# Nanobody swaps against a Bifidobacterium winged helix-turn-helix regulator

Target, a winged helix-turn-helix transcriptional regulator from Bifidobacterium, possibly a single domain of it: MRKTVIRRGEPPIISEILSALSDPTRREILESLRERSMSAGEISSMLQMKPSAVSYHLSYLYDSGLICRMRQENRLIYRLNLTAIDELIVYFVNLSKNDGTQSHDFSEKKE

Starting nanobody: EVQLVESGGGLVQAGGSLRLSCVASGITISGDMLAWYRQPPGNERDWVATIVDGMTDYADSVKGRFTVSRDNAKNTLYLQMNSLEPEDTATYYCWDLDNEIWGQGTLVTVSS

This is the structural model for those sequences.
Amino acid sequence: MRKTVIRRGEPPIISEILSALSDPTRREILESLRERSMSAGEISSMLQMKPSAVSYHLSYLYDSGLICRMRQENRLIYRLNLTAIDELIVYFVNLSKNDGTQSHDFSEKKE
Amino acid sequence: EVQLVESGGGLVQAGGSLRLSCVASGITISGDMLAWYRQPPGNERDWVATIVDGMTDYADSVKGRFTVSRDNAKNTLYLQMNSLEPEDTATYYCWDLDNEIWGQGTLVTVSS
């Protein structure tokens, strides 16, 4: 079995995640991977996407850190990187909280 | 042991045809994204065609002349090359993206 080259466990950069999410095709791939992990061939067949498009978008998603890949039974299988998803959630939570939350409550109060 | 082995290359005159084969052993290629690449003399390896199930995609330079196909029962990928031109001269490689395995290549020479 040839060793799979897996990107190191570095935290993804938020700007790269957001760029990867900007494309509706990549979002469709991510939604499919939420249901189960898949090979590139399975993604192409399930989404009826041209092979070159699948290969391009998977590479983009992998480089962004939004997906991981592993070798399972001699096949390269892709899955969501839940750590990257969690970091994105934290990023948006931090944008929405603090005095904004308290100001929300305060500004809804009427005299 | 896992390997892909190309065959069917050779010398052919312009306008001729060749059929390349890529036989896999040690893995089952059914359902995999499979591709043909070629490396012209003194140049980098160029994408030619990709197939997954019944879906195919081709480089503009070969559309209408080349056909990629597979026979899952024989665990084999094919490239039918018609209307060959001298520019098609290259070493042709098969690639299994899902397993990240290259073949060793088969040389195609198209004489003018």
């Amino acid at each position: 079995m040839r060793k799979t080259v897996i990107r190191r466990g570095e935290p993804p950069i938020i700007s790269e995640i957001l760029s990867a999410l900007s494309d509706p095709t990549r979002r469709e791939i991510l939604e499919s991977l939420r249901e189960r992990s898949m090979s590139a061939g399975e993604i192409s067949s399930m989404l009826q996407m041209k092979p070159s498009a699948v290969s391009y978008h998977l590479s983009y998603l992998y480089d962004s850190g939004l997906i991981c890949r592993m070798r399972q039974e001699n096949r390269l299988i892709y899955r969501l990187n839940l750590t990257a998803i969690d970091e994105l959630i934290v990023y948006f939570v931090n944008l929405s909280k603090n005095d904004g939350t308290q100001s929300h409550d305060f500004s809804e109060k009427k005299e | 042991e896992v390997q892909l082995v190309e065959s069917g290359g050779g010398l052919v005159q312009a306008g001729g045809s060749l059929r390349l084969s890529c036989v896999a052993s040690g893995i089952t290629i059914s359902g995999d994204m499979l591709a043909w690449y070629r490396q012209p003399p003194g140049n980098e390896r160029d994408w030619v065609a990709t197939i997954v199930d019944g879906m195919t995609d081709y480089a503009d330079s070969v559309k209408g002349r080349f056909t990629v196909s597979r026979d899952n029962a024989k665990n084999t990928l094919y490239l039918q090359m018609n209307s060959l031109e001298p520019e098609d001269t290259a070493t042709y490689y098969c690639w299994d993206l899902d397993n990240e395995i290259w073949g060793q290549g088969t040389l195609v020479t198209v004489s003018s």

The site of interest on the target covers helical residues between A40 and L58, strand residues R71, R75 and L76, and nearby loops. Numbering runs sequentially along each chain, without an antibody scheme. All structures and binding outcomes here are predictions, and none comes from an assay.

Swaps are always in the nanobody, and each mutant is built on the running best and compared with it. At first that is the starting sequence, which the prediction cannot place reliably on the target.

## Mutant 1: M to I at position 33

This CDR1 swap leaves computed binding about level. One hydrophobic side chain replaces another, and the nanobody docks convincingly with neither.

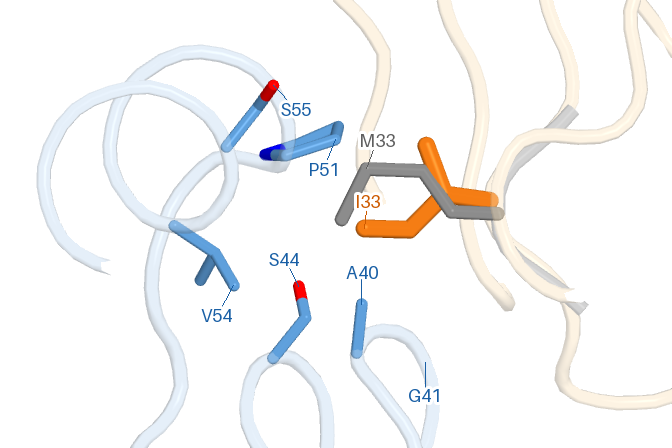
M to I at position 33 with target A40, S44 and P51; close-ups show the old side chain gray, the new one orange and target residues blue. In every panel, a dashed line is a polar contact in that particular model; the text goes by what most predictions agree on, which may be fewer bonds.

## Mutant 2: V to H at position 52, D to L at position 98

Computed binding goes down. CDR2 gains a polar ring and CDR3 trades a charge for a hydrophobe, but without a dependable pose, contacts cannot explain the drop.

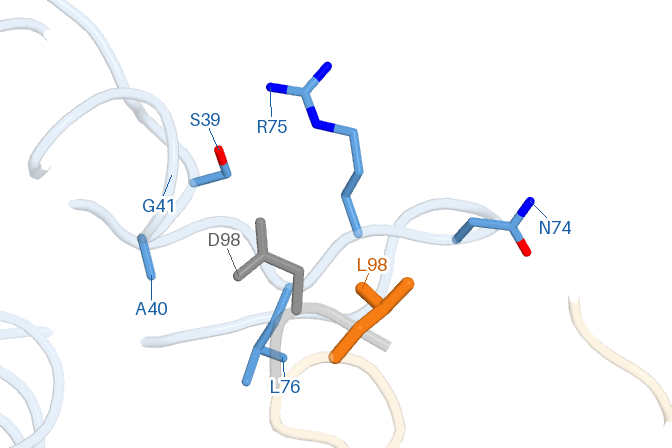
D to L at position 98, with target S39, G41 and R75.

## Mutant 3: G to T at position 31

There is little change in computed binding. Threonine restricts the CDR1 backbone more than glycine does, yet the nanobody's placement stays uncertain.

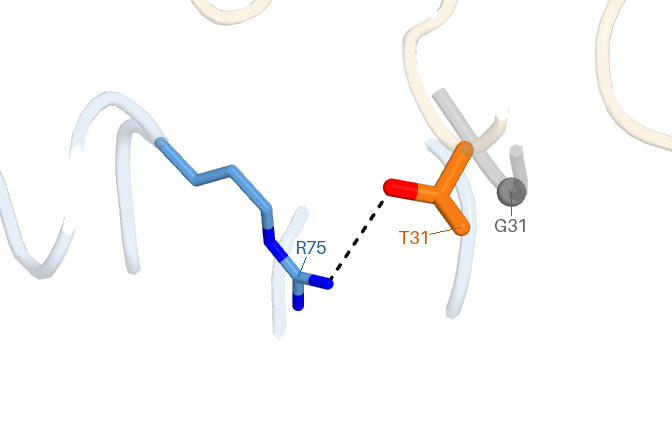
G to T at position 31, with target R75.

## Mutant 4: G to Y at position 26, E to D at position 100

Computed binding holds roughly steady. Y26 in CDR1 finds no consistent partner, while the shorter D100 in CDR3 rests against target L76. Neither swap is kept.

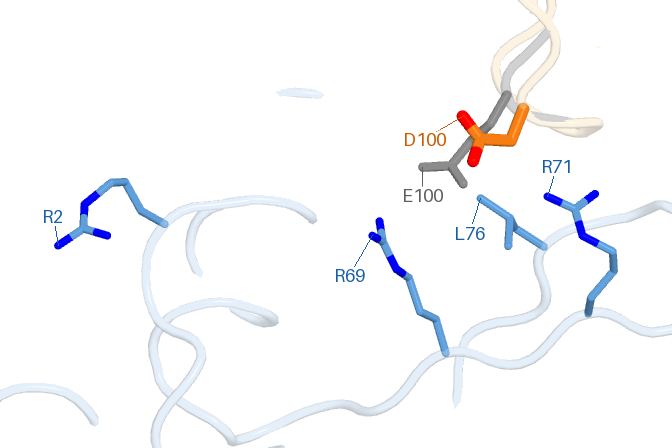
E to D at position 100, with target R69, R71 and L76.

## Mutant 5: D to N at positions 53 and 98

With both swaps, computed binding goes down. CDR2 and CDR3 each lose a negative charge while keeping similar side-chain shapes. No trustworthy pose shows which loss matters.

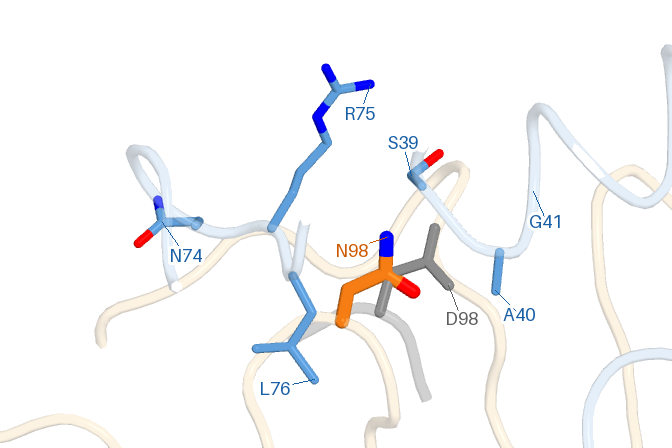
D to N at position 98, with target S39, G41 and R75.

## Mutant 6: M to G at position 55

Removing this CDR2 side chain hardly moves computed binding. G55 only grazes target P51, and the starting sequence remains the running best.

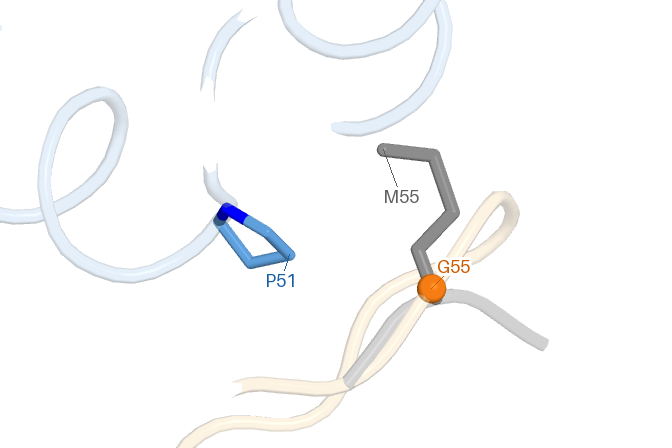
M to G at position 55 with target P51, the old binder overlaid on the new pose.

## Mutant 7: D to L at position 53, M to I at position 55

Computed binding goes down as CDR2 becomes more hydrophobic. The added greasy surface brings no settled docking, so the cause is unclear.

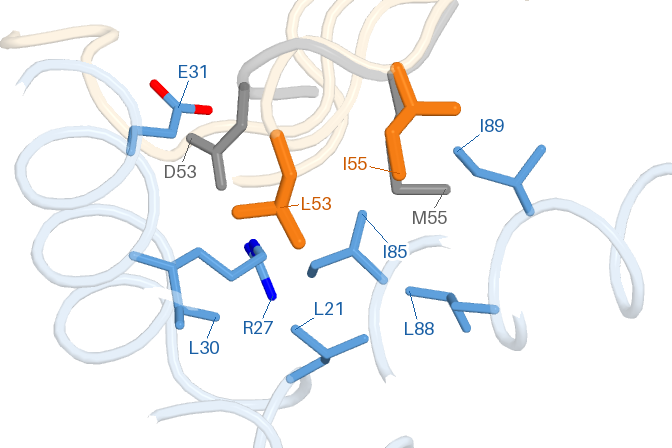
D to L at 53 and M to I at 55 with target L21, L30 and I85, the old binder overlaid on the new pose.

## Mutant 8: G to N at position 26, D to G at position 53, M to Q at position 55

These swaps in CDR1 and CDR2 send computed binding down, with the pose unresolved. Like mutants 5 and 7, this one loses D53, but always replacing it alongside other residues leaves its role unproven.

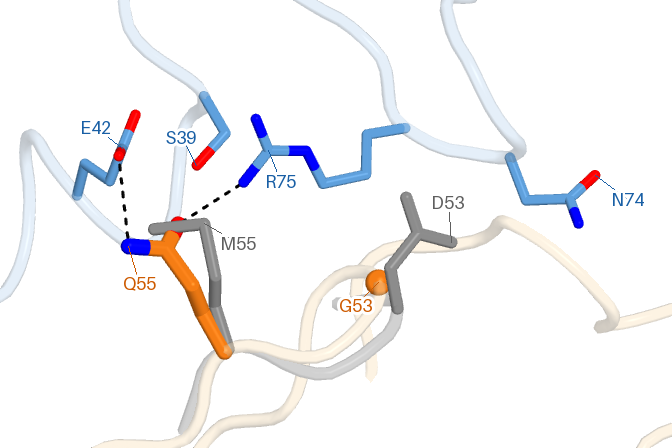
D to G at 53 and M to Q at 55 with target S39, E42 and R75, the old binder overlaid on the new pose.

## Mutant 9: G to S at position 31, D to L at position 32, L to P at position 97

Down goes computed binding. CDR1 loses a charge and proline constrains the CDR3 backbone, but there are no reliable contacts to interpret.

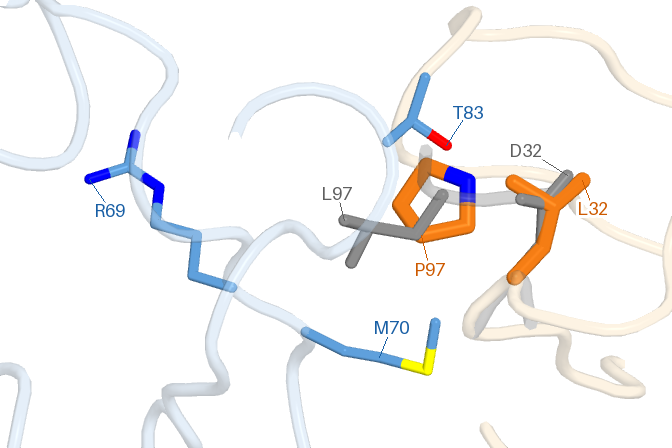
D to L at 32 and L to P at 97 with target R69, M70 and T83, the old binder overlaid on the new pose.

## Mutant 10: I to R at position 27

Computed binding stays about where it was. A long, positive side chain in CDR1 defines the docking no better than isoleucine does.

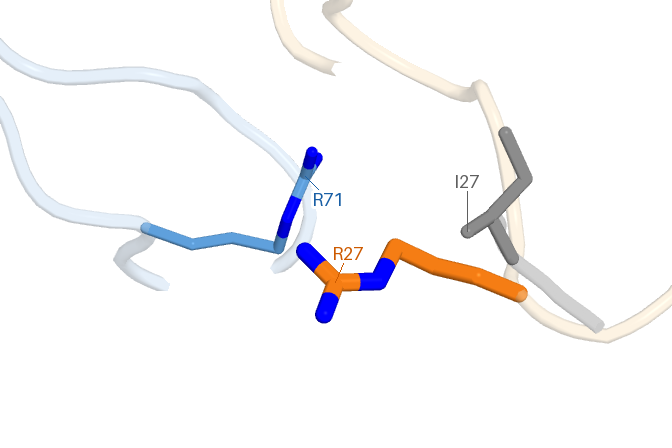
I to R at position 27 with target R71, the old binder overlaid on the new pose.

## Mutant 11: L to E at position 97, N to L at position 99

Computed binding goes up sharply, and this CDR3 pair becomes the running best. Where placement was uncertain, E97 now hydrogen-bonds to target S55. L99 lies against target N74 and R75, and its backbone hydrogen-bonds to target R71.

A carboxylate suits a serine hydroxyl, and leucine can cover the nonpolar stretch of an arginine side chain. Together they plausibly anchor CDR3 to both helix and strand, though their shares cannot be separated.

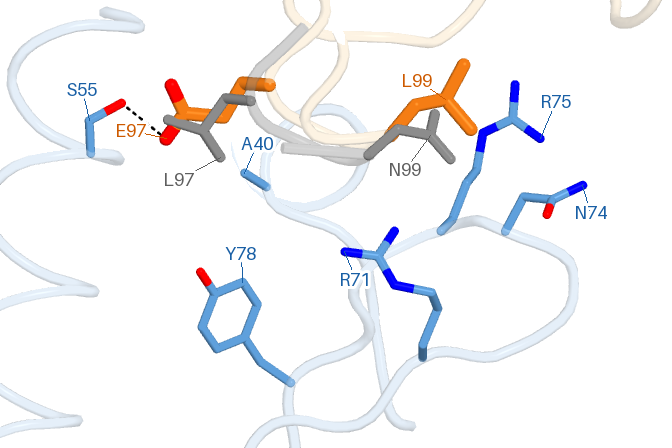
L to E at 97 and N to L at 99, with target S55, R71, N74 and R75.

## Mutant 12: D to S at position 32, V to D at position 52

Computed binding goes down steeply, and the pose is lost. In the running best, D32 forms a salt bridge with target R75, and V52 nestles against target G41, S44 and P51. Serine cannot supply that charge, and aspartate is costly to bury, so either swap could be responsible.

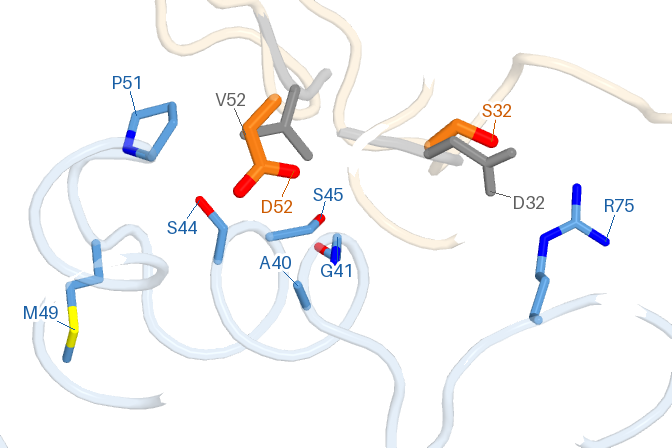
D to S at 32 and V to D at 52, overlaid on the earlier pose with target S44, P51 and R75.

## Mutant 13: T to Q at position 50

This single CDR2 swap takes computed binding far down. T50 sits against target P51, whereas Q50 leaves no dependable docking. The longer glutamine may not fit among its present neighbours, which include the nanobody's M33 and V52.

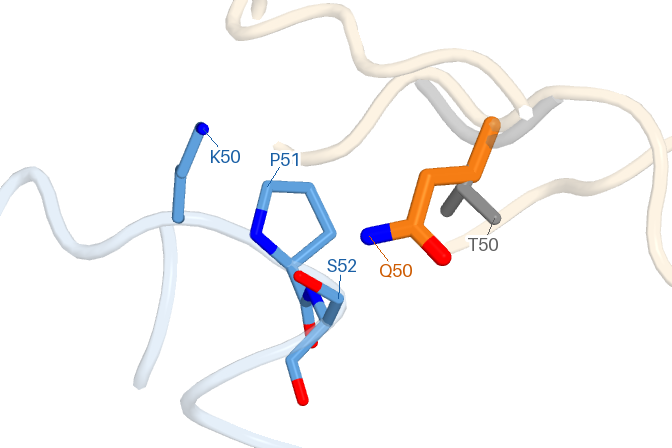
T to Q at position 50, overlaid on the earlier pose with target K50, P51 and S52.

## Mutant 14: E to D at position 100

Computed binding goes up, and D100 joins the running best. E100 forms salt bridges with target R69 and R71 and touches target L76, while D100 keeps only the L76 contact. Elsewhere, M55 gains contact with target P51, and E97 with target A40.

The shorter acid may let the nanobody seat better, outweighing the lost salt bridges. Mutant 4 carried this swap without benefit, but it also had Y26 and lacked E97 and L99.

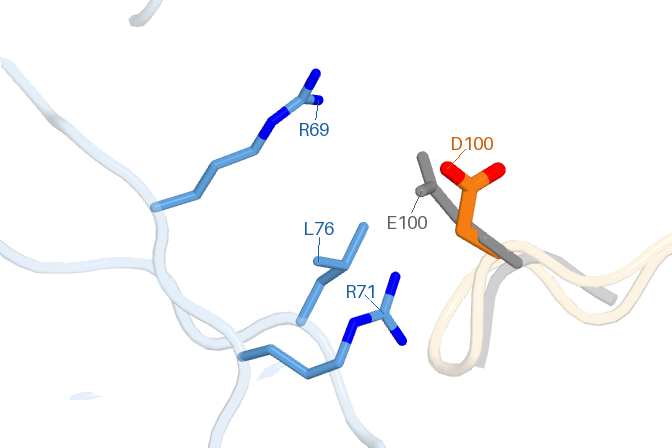
E to D at position 100, with target R69, R71 and L76.

## Mutant 15: M to N at position 33, T to Q at position 50, V to A at position 52

The trio moves computed binding up and is carried forward. M33 lay against target A40, G41, P51 and V54. N33 keeps the A40 and P51 contacts and hydrogen-bonds to target S44 and the P51 backbone. Q50 goes beyond threonine's packing on target P51, touching target S52 and hydrogen-bonding to the P51 backbone and target S55. A52 retains only valine's contact with target P51.

Elsewhere, E97 gains packing on target S55 and D98 on target A40, while M55 leaves target P51. Since Q50 alone is harmful in mutant 13, the smaller residues at 33 and 52 may make room for it, although D100 is also new since then. The two amides appear well matched to this serine-rich surface.

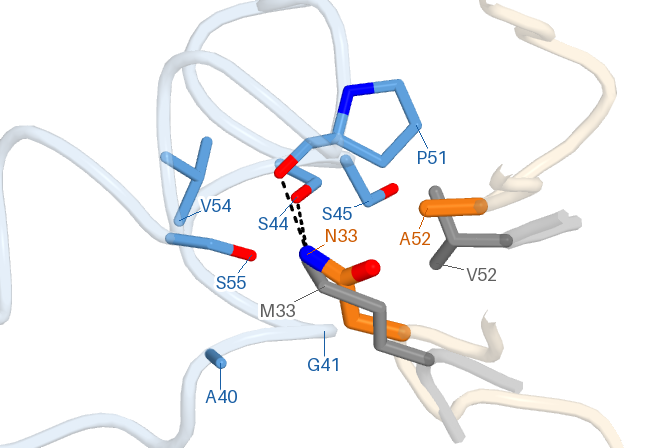
M to N at 33 and V to A at 52, with target A40, S44 and P51.

## Mutant 16: Q to T at position 50, E to L at position 97, L to R at position 99

Computed binding goes down a long way, and docking becomes uncertain. The swaps remove Q50 and E97, both hydrogen-bond partners of target S55. They also put a positive charge where L99 meets target R75, which may add repulsion. No single swap can be blamed.

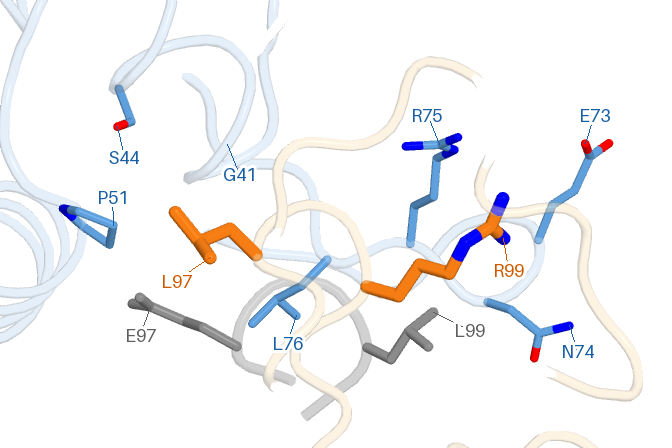
E to L at 97 and L to R at 99, with target P51, N74 and R75.

## Mutant 17: I to L at position 27, G to N at position 31, E to Y at position 97

Here computed binding goes down. L27 touches target N74 as isoleucine does, and N31, like glycine, only brushes the target. Y97 keeps the packing on target A40 and S55, but replaces glutamate's hydrogen bond to S55 with bonds to that residue's backbone and target S59.

Meanwhile, N33 loses its bond to target S44, and D98 its packing on target S39. The bulky ring may shift the interface, though the CDR1 swaps could also contribute.

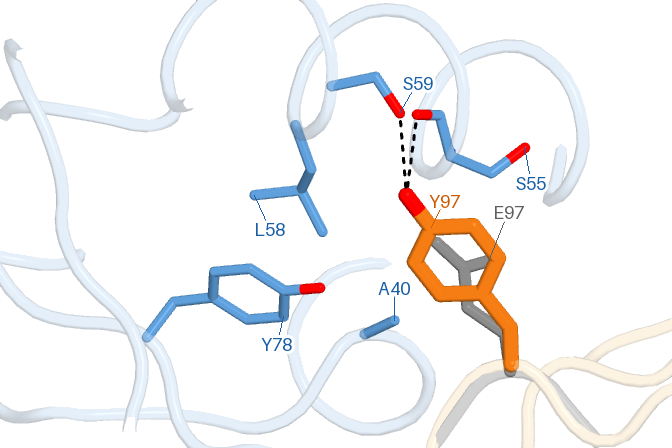
E to Y at position 97, with target A40, S55 and S59.

## Mutant 18: I to E at position 27, D to N at position 57

The pair drives computed binding far down, leaving no reliable pose. A charge replaces the hydrophobic I27 beside target N74. In CDR2, D57 touches and hydrogen-bonds to target S52, and neutral asparagine may be a weaker acceptor. Either change could explain the fall.

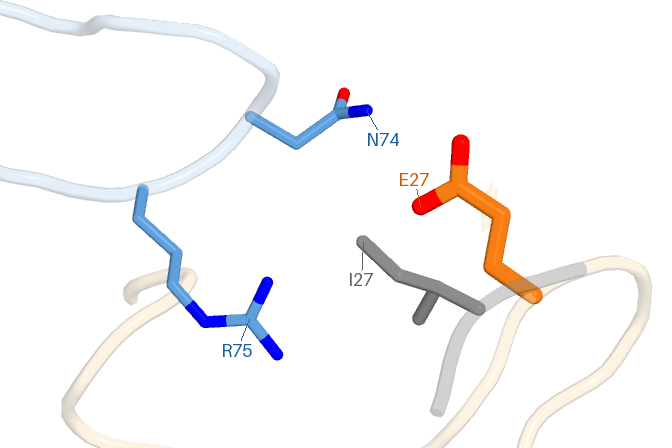
I to E at position 27, overlaid on the earlier pose with target N74 and R75.

## Mutant 19: D to V at position 98, L to A at position 99

Computed binding goes down heavily, and the nanobody loses its placement. D98 hydrogen-bonds to target S39 and the G41 backbone, lies against target A40 and R75, and pairs backbone to backbone with target L76. Valine cannot make side-chain hydrogen bonds, and alanine offers less surface than L99 to target N74 and R75. Both losses plausibly loosen CDR3.

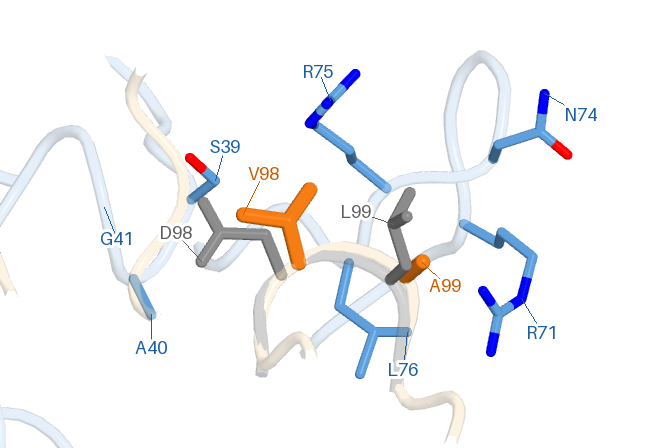
D to V at 98 and L to A at 99, overlaid on the earlier pose with target S39, G41 and R75.

## What this target wants

Mutant 15 is the overall best, carrying N33, Q50, A52, E97, L99 and D100. Its computed binding is far above the start, and its interface is confidently predicted.

Final nanobody: EVQLVESGGGLVQAGGSLRLSCVASGITISGDNLAWYRQPPGNERDWVAQIADGMTDYADSVKGRFTVSRDNAKNTLYLQMNSLEPEDTATYYCWDEDLDIWGQGTLVTVSS

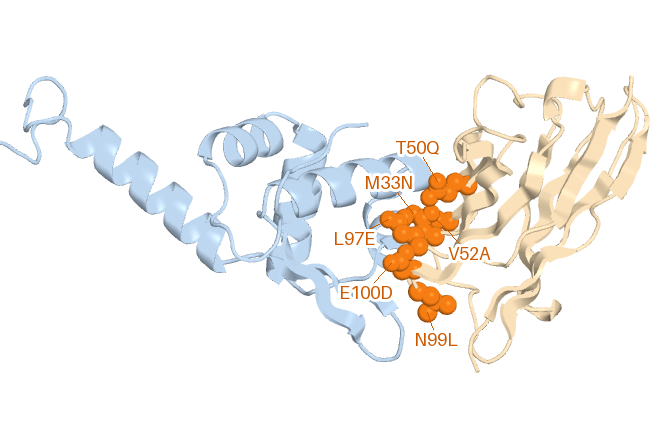
The final complex, with the target pale blue, the nanobody pale orange and side chains that differ from the start as orange spheres.

The predictions favor a CDR3 that spans helix and strand: an acid at 97 for target S55, aspartate at 98 for target S39 and G41, leucine at 99 against target N74 and R75, and the shorter acid at 100 beside target L76. In CDR1, they favor keeping hydrophobic I27 at target N74 and acidic D32 opposite target R75, whose other partners include the T28 backbone.

Around target P51, the favored arrangement is amides at 33 and 50 together with a small residue at 52. Unchanged residues complete the modelled interface: D53 bonds to target S45, M55 covers target S44, Q48 and M49, and D57 and framework W47 meet target S52.

The predictions argue against Q50 alongside the original M33 and V52. They also disfavor combinations that remove the acids at 32, 57, 97 or 98, or put charge at 52 or 99, though these changes never appear alone.